# A nanobody against an anti-sigma factor

Target, an anti-sigma factor from Pseudomonadota: MSKNAIALEVSQDEALVLFEWLAELDSNNSGPADGSAEQKVLWKLEGQLERLLVEPLESDYQQLVEEARRNVLATS

Starting nanobody, numbered sequentially along the chain: QVQLVESGGGLVQAGGSLRLSCAASGFPISEHAMYWYRQAPGKEREWVAAISAVRDTLRYADSVKGRFTISRDNAKNTVYLQMNSLKPEDTAVYYCNVEIPRPSDGDNDYWGQGTQVTVSA

The predicted pose of the binder on its target:
């Protein structure tokens, strides 16, 4: 049987903030326990975000992340 | 069509080494986390090692840490498991695994057929 999928919507700024945070968790070894279901899910999400975002390839990536963080915090 | 084919298993004496290969087709392994699992007779399948899609972070089960090494060669679309200092407890069928997201059908979880590793005393 096929698994049901759930689609979530986030803005481009939210996706960038999330991607950078997940990459930091992995880099600092501060994410879920090794071999856990949670780690598998987050690694899958991280890979999808990497393919959908162009900013990680830009020379000003860190500046784009900071701008995205500001935009996420600025509600209207 | 996604396919994973493991090879390199066999019979080896305790203390010996084997290198397993997982040849992948139908997707680029560079885009996905790749996993090794194993299953001994009468036991549940257990996770052994993983390599992440982003930055190739390596993770290992405690029981194999220091003895096994996961790696991949993106040009050959192949994942490896180097197994050193093998013990009878490592006897199992070893499986390569990937989960590939599909927006319309949900995620598909792909497994190879497995390769038997037998470690004799």
């Amino acid at each position: 049987m096929s698994k049901n999928a759930i689609a979530l919507e986030v803005s481009q700024d939210e996706a960038l903030v999330l991607f950078e945070w997940l990459a930091e968790l992995d880099s600092n070894n501060s994410g879920p326990a090794d071999g856990s279901a949670e780690q598998k899910v987050l690694w899958k999400l991280e890979g999808q975000l990497e393919r959908l975002l162009v900013e990680p390839l830009e020379s000003d990536y860190q500046q784009l992340v900071e701008e995205a963080r500001r935009n996420v915090l600025a509600t209207s | 069509q996604v396919q994973l084919v493991e090879s390199g298993g066999g019979l080896v004496q305790a203390g010996g080494s084997l290198r397993l290969s997982c040849a992948a087709s139908g997707f680029p392994i560079s885009e996905h986390a790749m996993y090794w699992y194993r299953q001994a007779p009468g036991k549940e399948r257990e996770w052994v090692a993983a390599i992440s899609a982003v930055r190739d972070t390596l993770r290992y089960a405690d029981s194999v840490k220091g003895r096994f090494t996961i790696s991949r060669d993106n040009a050959k679309n192949t994942v490896y498991l180097q197994m050193n200092s093998l013990k009878p407890e490592d006897t199992a069928v070893y499986y390569c695994n990937v989960e590939i997201p599909r927006p319309s059908d949900g995620d598909n979880d792909y497994w190879g057929q497995g390769t038997q590793v037998t470690v004799s005393a």

Every structure and binding outcome here is a computed prediction, not a measurement.

## The binder's sheet and loops

What do the binder mutations Tyr35Arg and Arg59Asp do?

Prediction: They are expected to hurt badly, and no reliable complex emerges. Tyr35 lay against target Lys40 and Trp43, while Arg59 touched Trp43, hydrogen-bonded to Asn29 and formed a salt bridge with Asp34. Both replacements would put like charges together, a plausible cause. The starting design stays.

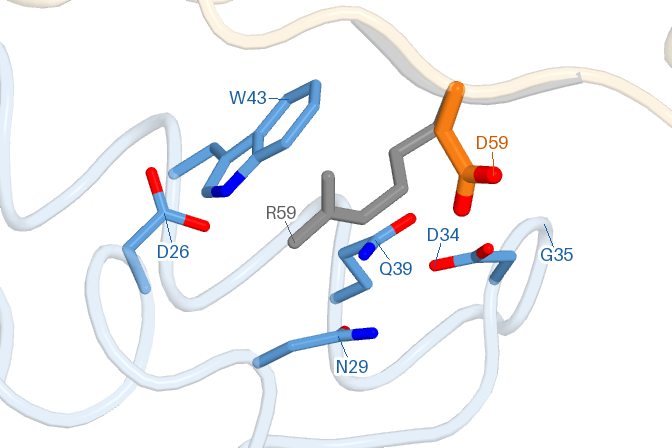
Arg59Asp, overlaid on the earlier pose near target Asn29, Asp34 and Trp43, with the old side chain gray, the new one orange and target residues blue. In every panel, a dashed line is a polar contact in that particular model; only those that persist from model to model count as bonds in the text.

What about His32Tyr, Pro101Asp, Asp105Ser and Gly106Trp?

Prediction: This variant is expected to help and becomes the best design so far. Tyr32 now rests against target Arg51, although binder Glu31 loses its salt bridge there. Asp101 keeps proline's contacts with target Lys44 and Gln48 and adds a hydrogen bond to Gln48. Trp106 makes a backbone hydrogen bond to target Ser2, while Ser105 has no lasting contact. Any of these could contribute.

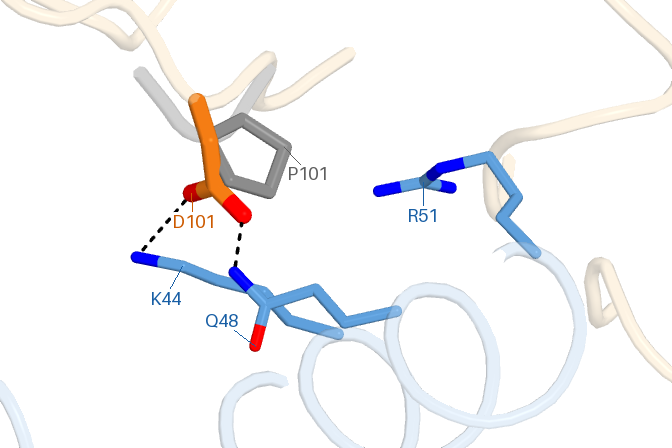
Pro101Asp beside target Lys44, Gln48 and Arg51.

How do Ile51Val, Val54Gln, Arg55Lys and Asp107Asn fare?

Prediction: They are expected to hurt and are dropped. Val54 in CDR2 sat against target Phe19, Glu46 and Glu50, but glutamine keeps only Phe19. Lys55 loses arginine's salt bridge with target Glu20. These losses seem likelier causes than the other mutations, which lie at the interface's fringe.

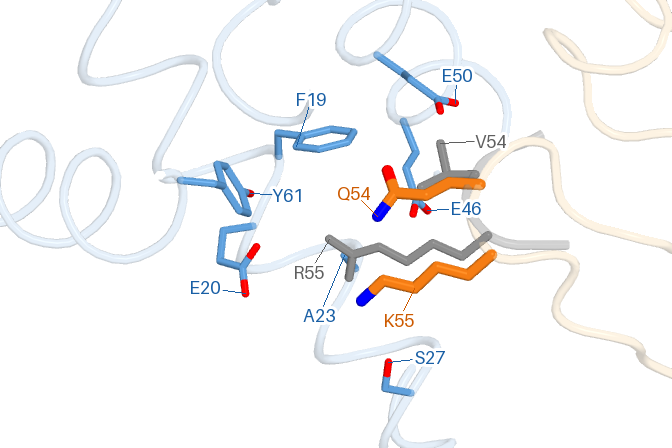
Val54Gln and Arg55Lys near target Phe19, Glu20, Glu46 and Glu50.

What happens with Glu31Leu and Asp109Asn?

Prediction: Little change is expected, and neither is kept. Leucine preserves both the packing and the backbone hydrogen bond with target Arg51. Asn109 gives up a salt bridge with target Lys40, while binder Trp106 gains contact with target Lys3. Neither acid appears essential here.

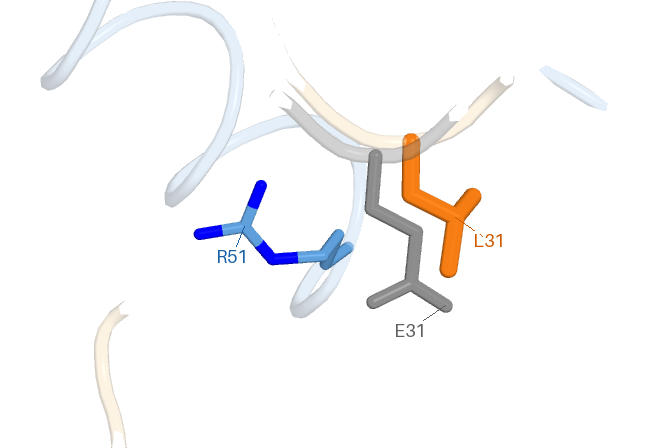
Glu31Leu beside target Arg51.

Do Pro28Ser and Arg102Leu make a difference?

Prediction: Binding should stay about the same, and both are set aside. Neither position holds a steady contact with the target before or after, which probably explains the tolerance.

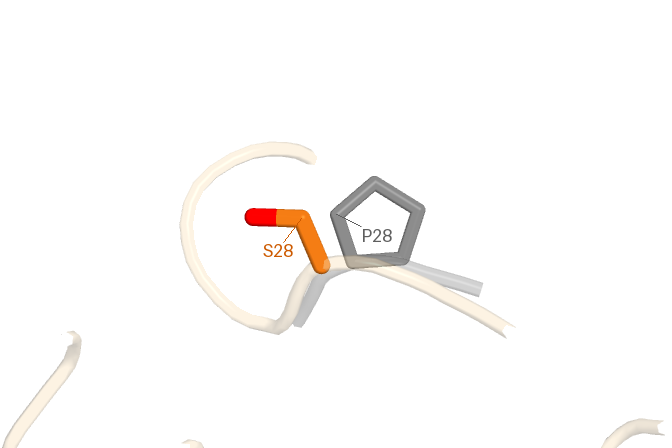
Pro28Ser, with no target residue near enough to draw.

What follows from Glu31Phe, Tyr35Leu, Ser105Gln and Asn108Gln?

Prediction: The set is expected to hurt severely and is discarded, with no dependable pose to inspect. Glu31 contacted target Arg51, while binder positions 105 and 108 contributed little contact. One suspect is Leu35, which lacks the broad ring that tyrosine laid against target Lys40 and Trp43.

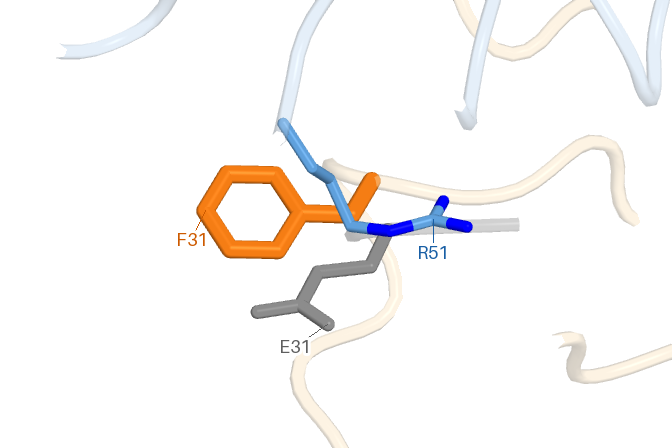
Glu31Phe near target Arg51.

## CDR3 and the target's lysines

How does the binder respond to Glu99Tyr with Asp109Asn?

Prediction: The pair is expected to help, and both carry forward. Glu99 formed a salt bridge with target Lys44, whereas tyrosine lies against both Lys40 and Lys44, whose long hydrocarbon stems suit an aromatic ring. Asn109 trades its salt bridge with Lys40 for a hydrogen bond, and binder Tyr37 adds another. Binder Glu31 regains its bridge to target Arg51, while Arg55 loses its own to Glu20. Since Asp109Asn appeared in a neutral variant earlier, Tyr99 is the likelier contributor.

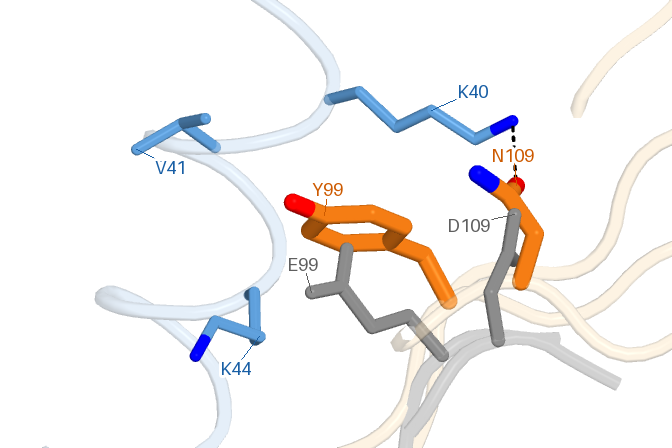
Glu99Tyr and Asp109Asn beside target Lys40, Val41 and Lys44.

What comes of Ser52Gly, Arg55Glu, Tyr99Trp and Asp101Asn?

Prediction: They are expected to hurt greatly, so none is retained. Trp99 additionally reaches target Val41, but Asn101 loses the salt bridge that aspartate now makes with target Lys44. Gly52 only grazes target Trp43, where serine packed, and binder Tyr37 loses its bond to target Lys40. Position 55 stays marginal. The losses apparently outweigh the larger ring's reach.

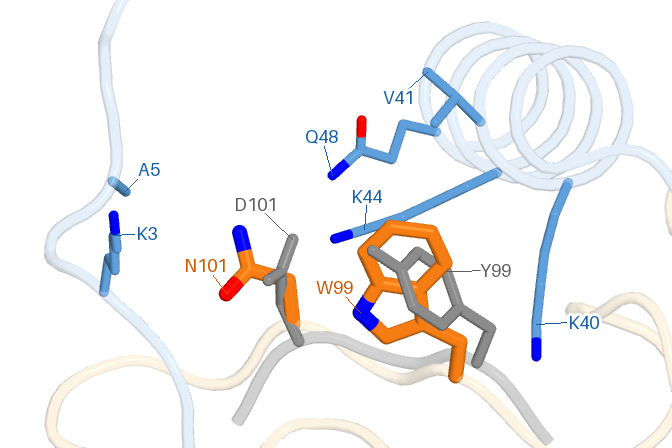
Tyr99Trp and Asp101Asn near target Lys40, Val41, Lys44 and Gln48.

## Around the target's Trp43

What is the effect of Tyr35Gln, Val54Glu, Arg59Lys and Trp106Val?

Prediction: This combination is expected to hurt badly, yields no credible pose and is dropped. Gln35 removes the ring next to target Trp43, and Glu54 would face the acidic target Glu46 and Glu50. Lys59 keeps the charge but may not reproduce arginine's bonds to target Asn29, Asp34 and the Asp26 backbone. Val106 shrinks a side chain that touched target Met1 and Ser2.

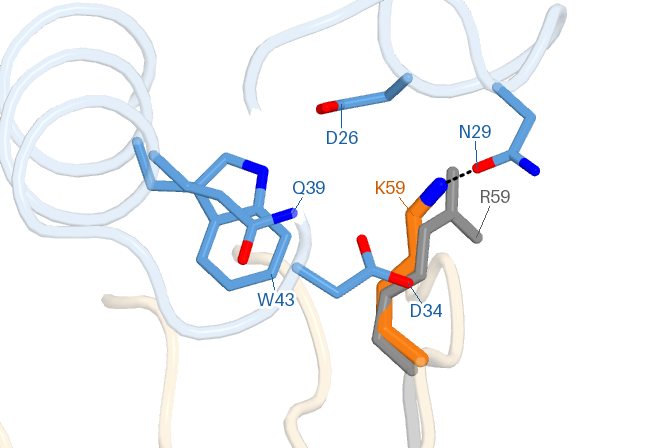
Arg59Lys near target Asp26, Asn29, Asp34 and Trp43.

And Ser52Gly, Val54His, Asn108Gly and Asn109Gly?

Prediction: These are expected to hurt considerably and are not kept. His54 retains valine's contacts and adds a hydrogen bond to target Glu50. However, Gly52 largely withdraws from target Trp43, Gly109 loses the bond to target Lys40, and Gly108 loses its faint contacts. Adjacent glycines may also loosen CDR3.

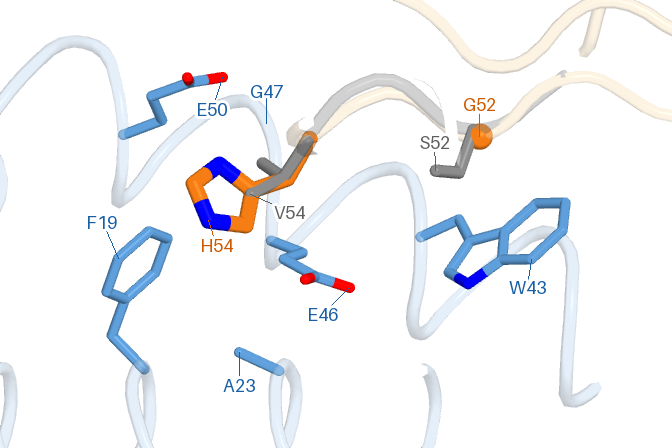
Val54His and Ser52Gly near target Phe19, Trp43, Glu46 and Glu50.

Where do Glu31Arg, Tyr35Asn, Ile51Leu and Tyr99Asn lead?

Prediction: They are expected to hurt sharply and are abandoned, with no trustworthy pose found. Arg31 would meet a like charge in target Arg51, formerly glutamate's partner. The asparagines remove both rings that packed against target Lys40. Either could matter more than replacing Ile51, which only brushed target Trp43.

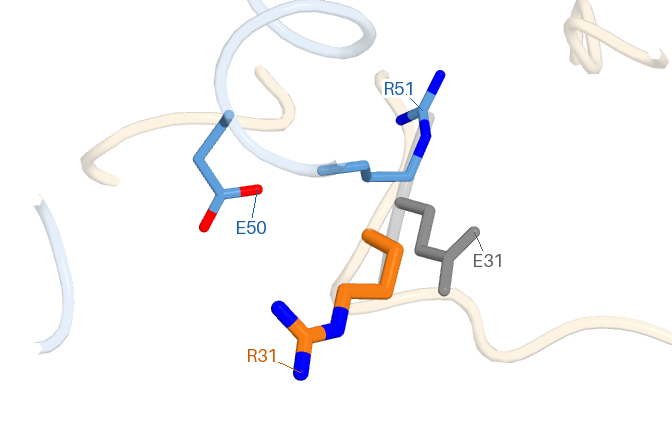
Glu31Arg near target Glu50 and Arg51.

Do Ile29Val and Ala53Ser matter?

Prediction: No real change is expected, and the best design so far stands. Binder position 29 makes no steady contact either way, and Ser53 skims target Trp43, Gly47 and Glu50 just as alanine did. Conservative swaps at these edges seem tolerated.

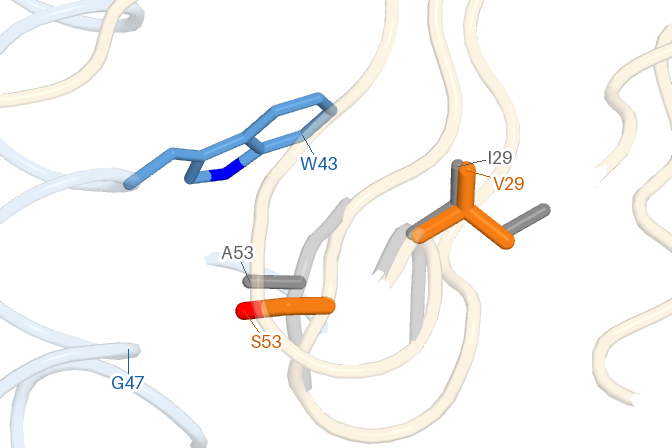
Ala53Ser and Ile29Val, shown with target Trp43 and Gly47.

## Polar contacts along the target's helix

What do Tyr32Asp, Asn97Tyr, Asp101His and Asn109Thr bring?

Prediction: Together they are expected to hurt heavily and are left behind. Asp32 gains a salt bridge with target Arg51, and Tyr97 adds packing to its hydrogen bond with target Lys40. But His101 loses the bridge to target Lys44, and Thr109 loses the bond to Lys40. Those lysine partners may be worth more than the gains.

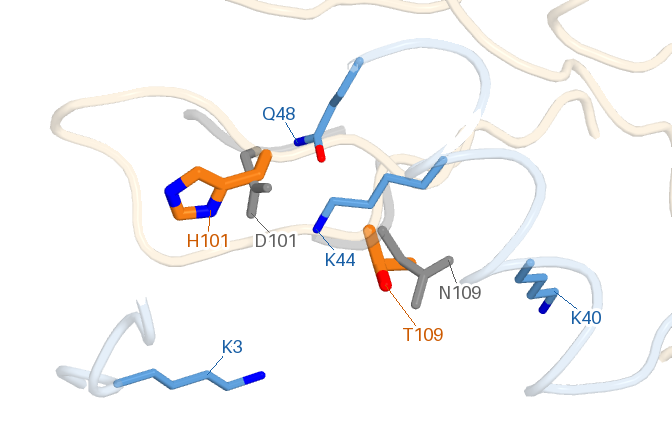
Asp101His and Asn109Thr near target Lys40, Lys44 and Gln48.

How about Ser52Lys, Thr57Trp, Asn97Lys and Tyr99Ser?

Prediction: The variant is expected to hurt severely and is dropped, with no convincing complex. Small Ser52 and Thr57 fitted against target Trp43, where bulky replacements probably crowd the interface. Lys97 would put a positive charge where asparagine bonded to target Lys40, and Ser99 removes the ring against Lys40 and Lys44.

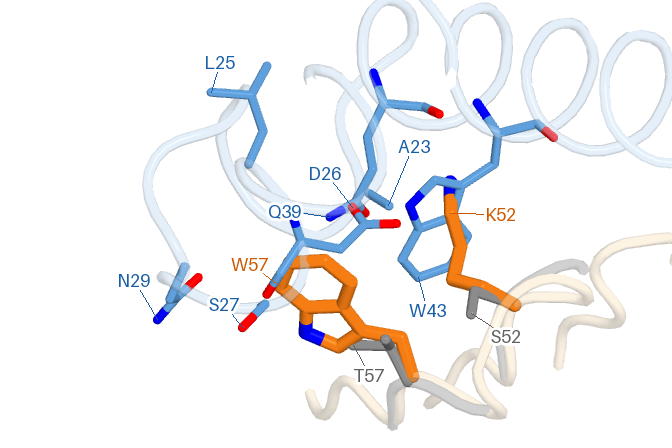
Ser52Lys and Thr57Trp, overlaid on the earlier pose near target Asp26, Ser27 and Trp43.

What does Ala53Ser with Tyr99Asp do?

Prediction: The pair is expected to hurt, so neither stays. Asp99 forms a salt bridge with target Lys44, and binder Arg55 and Asp101 gain bridges elsewhere. Yet target Lys40 loses the ring's packing and its hydrogen bonds from binder Tyr37 and Asn109. Ser53 keeps the same faint contacts and was tolerated earlier, which points to the missing tyrosine.

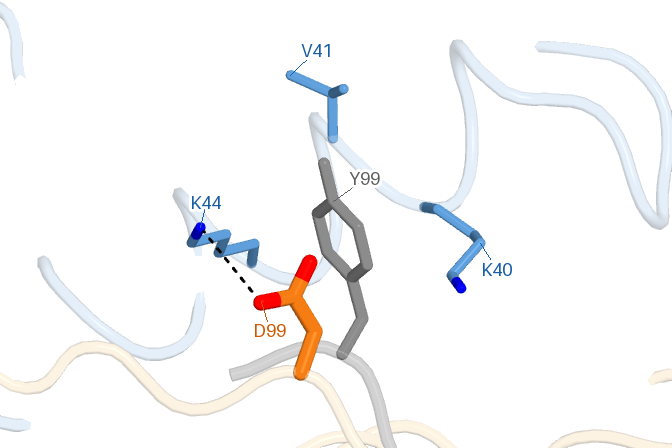
Tyr99Asp beside target Lys40, Val41 and Lys44.

## The target's loops and N-terminus

What results from Ile51Leu and Arg59Asn?

Prediction: They are expected to hurt greatly and are not adopted. Leu51 merely brushes target Trp43, as isoleucine did. Asn59 still touches Trp43 and hydrogen-bonds to target Asp34 and Gln39, but loses the Asp34 salt bridge and the bonds to Asn29 and the Asp26 backbone. Arginine's charge and reach are probably what is missed.

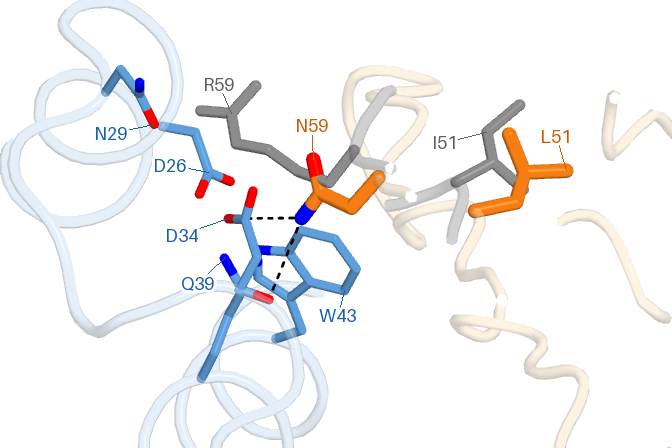
Arg59Asn and Ile51Leu, shown with target Asp26, Asn29, Asp34, Gln39 and Trp43.

How do Arg102Leu and Ser104Asp turn out?

Prediction: They are expected to help, and both are kept. Neither position had a steady contact before. Now Asp104 packs against target Lys3, and Leu102 grazes target Met1 and Ser2. Binder Ser105 makes a backbone-to-backbone hydrogen bond with Lys3, while Trp106 shifts from target Met1 to Lys3 and Asn4. Arg102Leu was part of a neutral variant earlier, so Asp104 may matter more, perhaps by drawing the loop toward the lysine's charge.

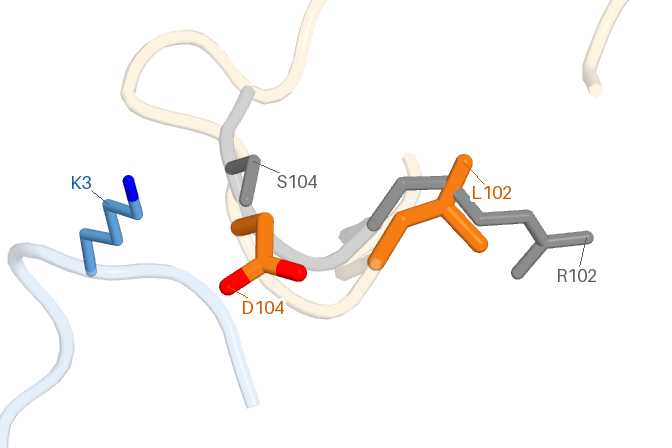
Ser104Asp and Arg102Leu near target Lys3.

## What the target wants

The best design overall carries His32Tyr, Glu99Tyr, Pro101Asp, Arg102Leu, Ser104Asp, Asp105Ser, Gly106Trp and Asp109Asn. It is predicted to bind far better than the start, with a confidently modelled interface.

Its sequence: QVQLVESGGGLVQAGGSLRLSCAASGFPISEYAMYWYRQAPGKEREWVAAISAVRDTLRYADSVKGRFTISRDNAKNTVYLQMNSLKPEDTAVYYCNVYIDLPDSWDNNYWGQGTQVTVSA

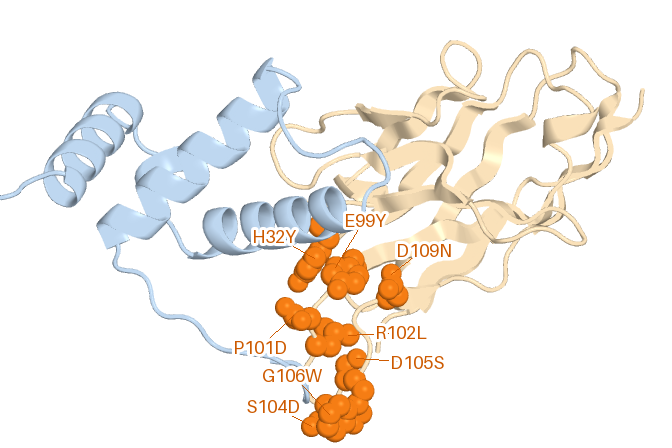
The final complex, with the target pale blue, the binder pale orange and side chains that differ from the start as orange spheres.

The predictions favor surrounding target Trp43 with binder Tyr35, Arg59 and small side chains at 33, 50, 52 and 57. Arg59 also ties into the target's Asn29 and Asp34, while compact Val54 fits against Phe19, Glu46 and Glu50.

At target Lys40 and Lys44, they favor mixed chemistry from the binder: Tyr99 for packing, Asp101 for charge, and hydrogen bonds from Tyr37, Asn97 and Asn109. Binder Glu31 and Tyr32 cover target Arg51, and Asp104, Ser105 and Trp106 engage the target's N-terminus.

The predictions argue against replacing binder Tyr35 or Arg59, putting glycine or bulk at 52, removing the acid at 101, or trading the ring at 99 for a salt bridge. Because the mutations always came in groups, these preferences remain inferences.